# Engineering a nanobody against a Fervidobacterium TIM barrel

The target was a xylose isomerase domain TIM barrel protein from Fervidobacterium: MKRAERQLIGTTSWLVPGTYYENARLVAQLVDFVELLVYTWDSDTFDLFEREIGKLRTLSENYGLKYSIHLPTDSLKNVGSVLNYFDGKLPVVNYVLHPYDGEEFYDLLNGDFGGRISVENLKEKVVNFKRTVFDIGHHLLGVKVDDAFLSNVVELHVMGIENGKDHRKLNLETLEQMYSILGDRMYEIEYVCFEIFDLNDLIDSLKLWKAFKKVKLYAR

The starting binder was a 122-residue nanobody: QVQLQESGGGLVQAGGSLRLSCAASGTSLRLRTSGWYRQAPGKERELVASIYPFGGTVYADSVKGRFTISRDNAKNTVYLQMNSLKPEDTAVYYCAVSPFNRPITEGNVNYWGQGTQVTVSS

Backbone model:
Amino acid sequence: MKRAERQLIGTTSWLVPGTYYENARLVAQLVDFVELLVYTWDSDTFDLFEREIGKLRTLSENYGLKYSIHLPTDSLKNVGSVLNYFDGKLPVVNYVLHPYDGEEFYDLLNGDFGGRISVENLKEKVVNFKRTVFDIGHHLLGVKVDDAFLSNVVELHVMGIENGKDHRKLNLETLEQMYSILGDRMYEIEYVCFEIFDLNDLIDSLKLWKAFKKVKLYAR
Amino acid sequence: QVQLQESGGGLVQAGGSLRLSCAASGTSLRLRTSGWYRQAPGKERELVASIYPFGGTVYADSVKGRFTISRDNAKNTVYLQMNSLKPEDTAVYYCAVSPFNRPITEGNVNYWGQGTQVTVSS
């Protein structure tokens, strides 16, 4: 019999105007992980992380905070740089990767980091992999994922969809649509990242997520 | 080395339109707040518009509804579309970039452009 596994709940580093550490510390006692949004890698970004990496590690030591890394979206060279930079420096639970065109993308997935990378569905493109990230906004507003993609999901990207726009405060309509797609697995997937870019909306959304869980579990 | 290259300024009659561009090299606008300040002769420099990495925008009250800021991440360029121009919009316009996802205030601006003149004749 499997132990009951605790789903890890996280959010992004874009809750308030500020740095990676400035965002992470606001939620270190509220969430299990922060997904650091590292969409590019240049000298200013490297210098910032050199100043903050020790402080990010201290949040993990003091509060048990873990991290996810959203890998660069501009080049596979920058993806490689970020993978190498963070390896061994922080407790990273997942590396989130957008699909790239070309064989170098698949070379990366078949390489040493492949077991720690998860591939996210986009509004315009879905590429399956043995570890995937399911973004409800991309699915509802763009190209739909299939059952094969859903069978490999290790992380959810969760937000509200309102008036055709994603990244809104979570709402019951979006939760019901997620439940119709995933059923009970919605609360069994290892990592849930709230892609909501406002601290108060995040707090309200975390409360709603918990309340919806109680309703669905008791309805059995 | 970071460079911000402004273009699109010039002379235009009141009611006209201009589009300013700021192409960045040596830094990426994807993770940084960017925008535009302006300074008229004898006046203090003022924020015109800014855009955050997450897409949020801020406008000065005097330009709301007339000016639109946007960013093209692939071209690493921030734009200011200026419609319904007034003589009061005459100023040197400066591109400004914060090194992080912070508001662009003069204390937070990491890089400034050289400025481009906009002159609106009556």

The site comprised target loops bearing Trp14, Pro17, Tyr39 and Asp42, with helical residues including Asp44 and Leu48. All three binder loops, CDR1 to CDR3, touched it. Every structure and binding outcome described here was computed rather than measured.

Residues are numbered sequentially along each chain, not by an antibody scheme. Each variant was built from and compared with the best design so far, called the parent.

## 1. G56R

Binder Gly56, in CDR2, had no steady contact with the target. Bearing the G56R substitution, the binder was predicted to bind more strongly, and it became the parent. Arg56 formed a salt bridge with target Asp198, suggesting that the long, positive side chain reached a partner unavailable to glycine.

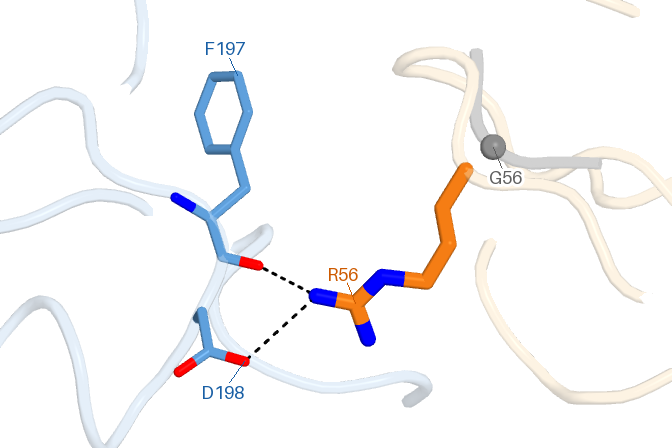
G56R beside target Phe197 and Asp198, with the old side chain gray, the new one orange and target residues blue. The close-ups each come from a single predicted structure, whose polar contacts are dashed; some don't hold up in repeat predictions, and the text doesn't count them.

## 2. F100D

Binder Phe100, in CDR3, packed against target Asp44, Thr45 and Leu48. With F100D, the modelled interaction was far worse than the parent's, and the mutation was dropped. No reliable pose emerged. A negative charge may have been costly beside the target's acidic Asp44 and nonpolar Leu48.

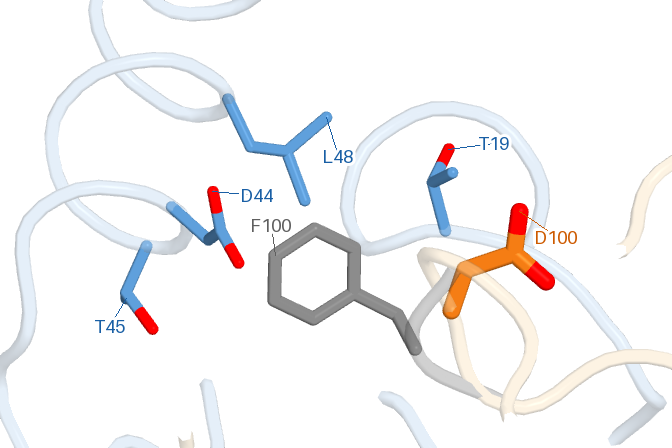
F100D, with the variant laid onto the parent's pose, near target Thr19, Asp44, Thr45 and Leu48.

## 3. F54L

Binder Phe54, in CDR2, lay against target Trp14 and Phe197. Engineered into the parent, F54L greatly loosened predicted binding and was discarded. The variant could not be placed with confidence, so its contacts offered no explanation. Leucine's branched shape may have fitted poorly against these aromatic rings.

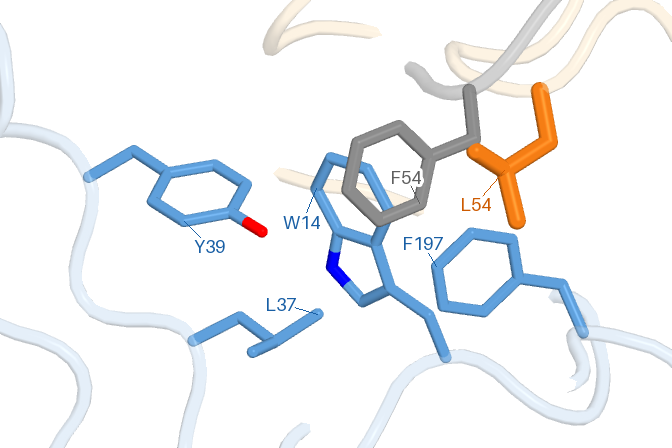
F54L near target Trp14, Leu37, Tyr39 and Phe197.

## 4. P99V

Binder Pro99, in CDR3, made no lasting target contact. In this model, P99V appeared to leave the binder better at binding, and it was kept.

Val99 made no lasting contact either. Nearby, binder Asn101 gained packing and a hydrogen bond at target Gly18 while losing its bond to the Val16 backbone, and binder Arg102 left Gly18. Removing proline's backbone constraint may have let the loop settle differently.

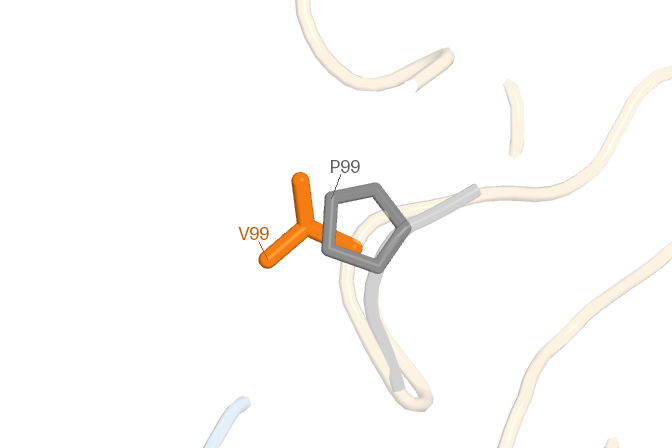
P99V, with no target residue close enough to be drawn.

## 5. R102V

Consider R102V, at a CDR3 position where arginine formed a salt bridge with target Glu22. Relative to the parent, predicted affinity was raised, and the mutation was carried forward.

Val102 packed against target Thr19. Binder Arg56, Val99 and Phe100 gained contacts with target Pro17, Asp44 and Ser13, respectively, while CDR1 lost hydrogen bonds to Asp42 and Asp44 and packing on Tyr39. An exposed salt bridge often contributes little because water competes for both charges, and compact valine may have seated the loop better.

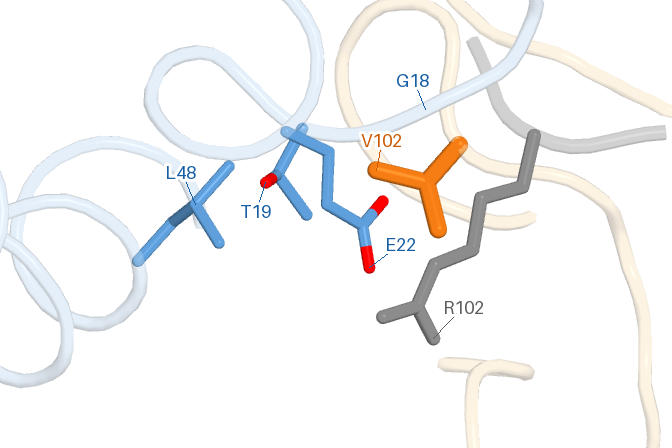
R102V near target Gly18, Thr19, Glu22 and Leu48.

## 6. I104L

Binder Ile104, in CDR3, had no steady target contact. Bearing I104L, the binder was expected to bind with about the same strength, and the parent was retained. Leu104 also stayed clear of the target, which probably explained why exchanging these isomers mattered little.

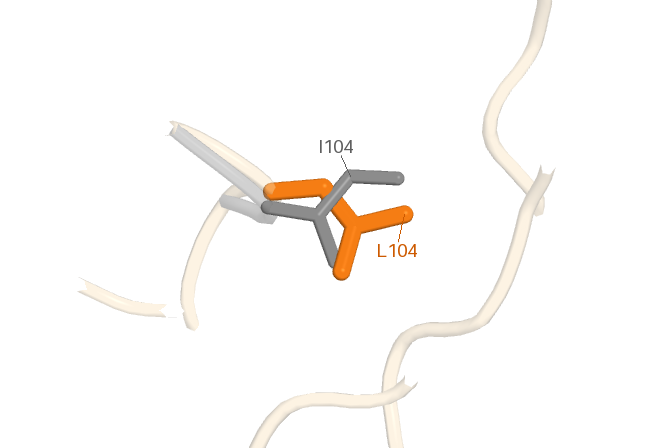
I104L, with no target residue within drawing range.

## 7. L31W, Y52W and N101H

This variant changed one residue in each loop. Binder Leu31 had packed on target Tyr39 and Thr40, and binder Tyr52 on Pro17. Binder Asn101 had packed on target Trp14 and hydrogen-bonded to it and to the Val16 and Gly18 backbones. The computed interaction for L31W, Y52W and N101H together was worse than the parent's, and none was kept.

Trp31 retained leucine's partners, and Trp52 added target Trp14. His101 bonded to target Ser13 and the Thr19 backbone in place of asparagine's partners. Other contacts came and went, including the loss of binder Pro53's packing on Trp14. Three larger side chains may have crowded the site, but none could be blamed individually.

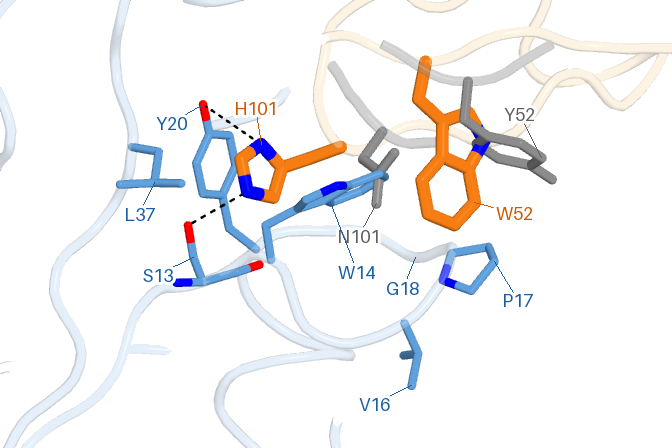
N101H and Y52W around target Ser13, Trp14, Val16, Pro17, Gly18, Tyr20 and Leu37.

## 8. R30E, L31F and V58N

In CDR1, binder Arg30 only grazed target Thr73, and Leu31 packed on target Tyr39 and Thr40. Binder Val58, in CDR2, had no steady contact. Engineered into the parent, R30E, L31F and V58N tightened predicted binding, and all three were kept.

Phe31 packed on target Trp14 and Tyr39, whereas Glu30 and Asn58 made no steady contacts. Aromatic packing was a plausible source of the gain, although the mutations were not tested separately.

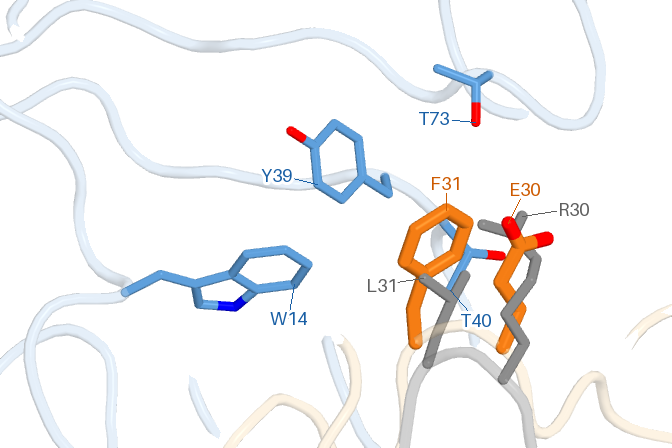
L31F and R30E near target Trp14, Tyr39, Thr40 and Thr73.

## 9. F54P, R56N and F100N

By now, binder Arg56 rested on target Pro17, and binder Phe100 on target Ser13, Trp14, Thr19 and Tyr20. Binder Phe54 still touched target Trp14 and Phe197. In this model, F54P, R56N and F100N together appeared to improve binding, giving a new parent.

Pro54 kept both aromatic partners, and Asn56 only brushed Pro17. Asn100 packed on target Tyr20 and hydrogen-bonded to Trp14, Tyr20 and the Leu37 backbone. Unlike aspartate, its neutral amide could both donate and accept hydrogen bonds, which may have suited these partners. Proline may also have steadied CDR2, but the credit belonged to the combination.

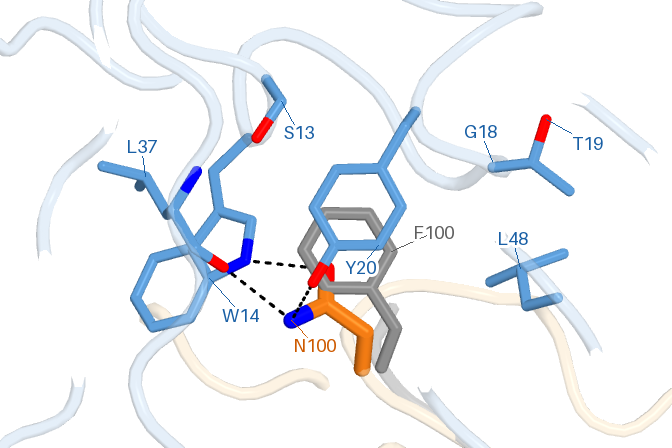
F100N among target Ser13, Trp14, Gly18, Thr19, Tyr20, Leu37 and Leu48.

## 10. S34A, P54A and V99L

Consider S34A, P54A and V99L together. Binder Ser34, in CDR1, had no steady contact, Pro54 touched target Trp14 and Phe197, and Val99 touched target Asp44 and Thr45. Relative to the parent, predicted affinity was lowered, and the set was rejected.

Ala34 made no steady contact, Ala54 kept proline's partners, and Leu99 additionally reached target Leu48. However, binder Phe31 left target Trp14, and target Asp44 lost packing from binder Arg32 and a hydrogen bond from binder Asn110. Added bulk at 99 or flexibility at 54 could have disturbed these contacts.

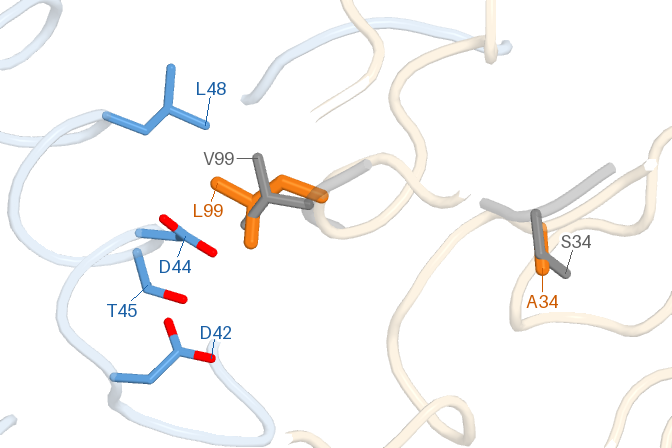
V99L and S34A, with target Asp42, Asp44, Thr45 and Leu48.

## 11. P54I

Binder Pro54 sat against target Trp14 and Phe197. Bearing P54I, the binder was predicted to bind less strongly, so proline stayed.

The pose shifted, and Ile54 packed on target Tyr39 instead. Binder Phe31 moved from target Trp14 and Tyr39 to Asp74, and binder Tyr52 from Pro17 to Trp14. Together with F54L, this suggested that branched aliphatic side chains fitted here less well than rings.

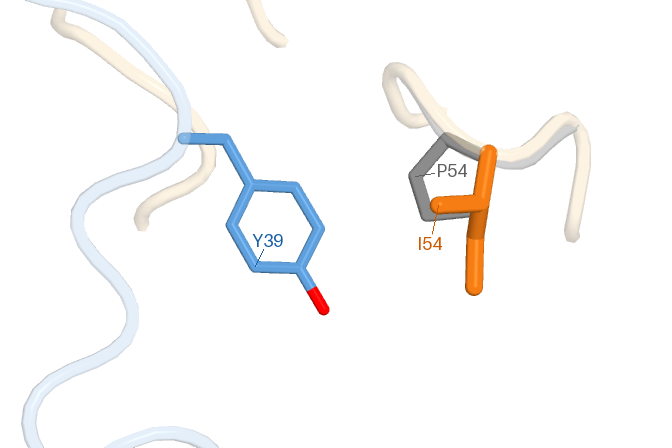
P54I beside target Tyr39, with the old binder laid onto the new pose.

## 12. N100V

Binder Asn100 hydrogen-bonded to target Trp14, Tyr20 and the Leu37 backbone, and also packed on Tyr20. The modelled interaction for N100V was worse than the parent's, and asparagine was retained.

Val100 preserved only the Tyr20 packing. Binder Phe31 also lost target Trp14, and binder Asn110 lost target Asp44. Because valine is similar in size but has no polar side-chain groups, this single mutation supported a role for the amide's hydrogen bonds.

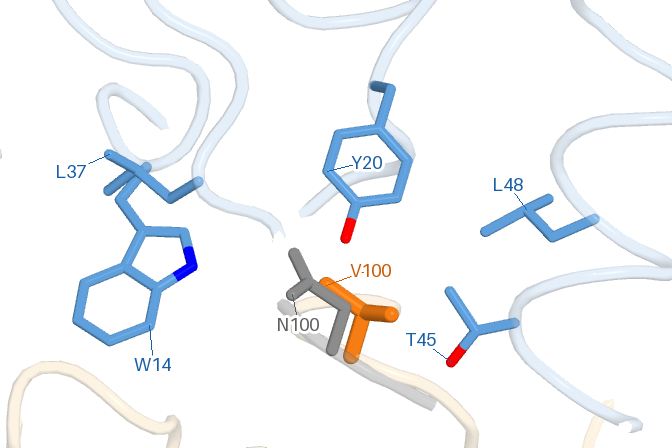
N100V near target Trp14, Tyr20, Leu37, Thr45 and Leu48.

## 13. N101L

Binder Asn101 packed on target Trp14 and hydrogen-bonded to the Val16 and Gly18 backbones. Engineered into the parent, N101L sharply loosened predicted binding and was discarded.

Leu101 packed on target Trp14, Leu37 and Tyr39, but both hydrogen bonds disappeared, as did binder Arg32's packing on target Asp44. The amide had probably anchored CDR3 to the target's backbone in a way that nonpolar packing could not replace.

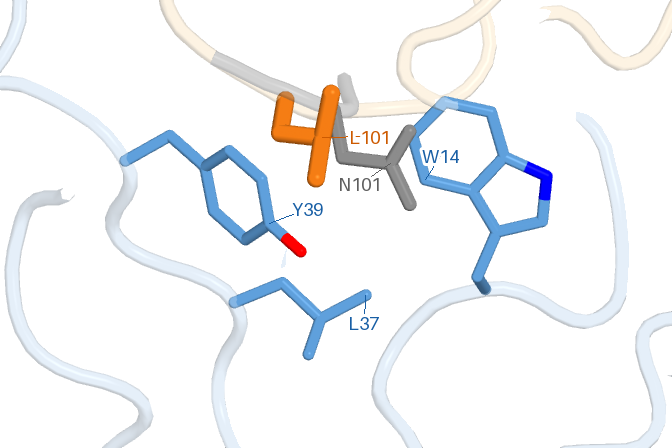
N101L near target Trp14, Leu37 and Tyr39, with the old binder laid onto the new pose.

## 14. Y52F

Binder Tyr52, in CDR2, packed on target Pro17. In this model, Y52F appeared to leave binding about the same, and the parent stood. Phe52 kept the contact, suggesting that the hydroxyl added little to the packing of the ring.

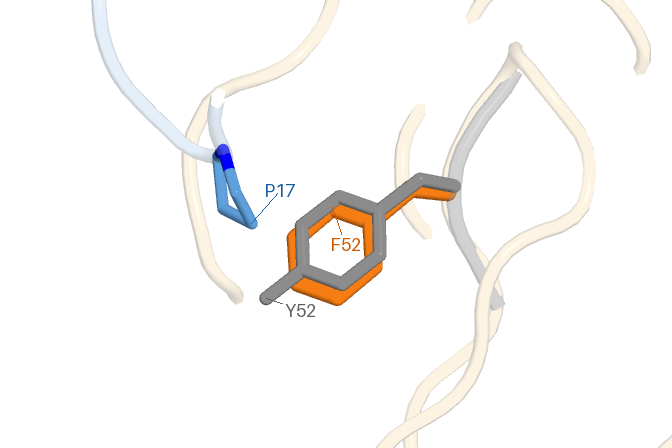
Y52F beside target Pro17.

## The final design

Variant 9 was the best overall, with a confidently modelled interface and far better predicted binding than the start. It carried R30E, L31F, F54P, G56N (by way of arginine), V58N, P99V, F100N and R102V.

Its sequence was: QVQLQESGGGLVQAGGSLRLSCAASGTSLEFRTSGWYRQAPGKERELVASIYPPGNTNYADSVKGRFTISRDNAKNTVYLQMNSLKPEDTAVYYCAVSVNNVPITEGNVNYWGQGTQVTVSS

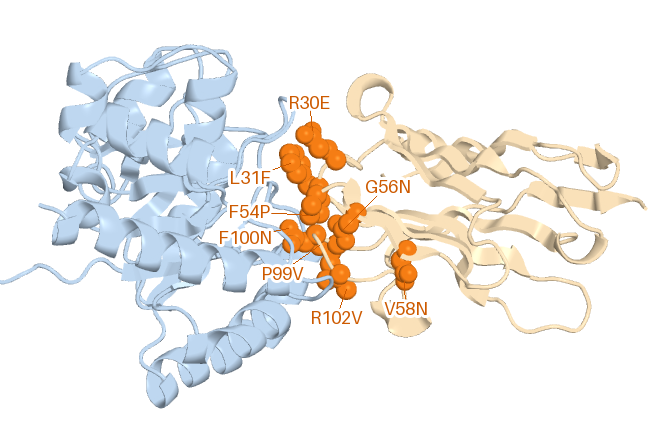
The final complex, with the target pale blue, the binder pale orange and side chains that differ from the start shown as orange spheres.

## What the target wants

The predictions favored neutral amides at binder positions 100 and 101, hydrogen-bonded to target Trp14, Tyr20 and backbone groups of Val16, Gly18 and Leu37. Valine suited both flanking positions, with 99 against target Asp44 and Thr45, and 102 against Thr19.

The favored design also set rings against the target's rings: Phe31 on Trp14 and Tyr39, Pro54 on Trp14 and Phe197, and tyrosine or phenylalanine at 52 on Pro17. Phe31 and Pro54 each arrived with other mutations, so their separate contributions were less certain. Binder Arg32 formed salt bridges with target Asp42 and Asp44, and binder Asn110 and Tyr111 hydrogen-bonded to Asp44, although these three positions were never varied.

The predictions disfavored aspartate or valine at 100, leucine at 101, leucine or isoleucine at 54, and enlarging 31, 52 and 101 together. New nonpolar contacts were not enough when the hydrogen bonds of CDR3 were lost.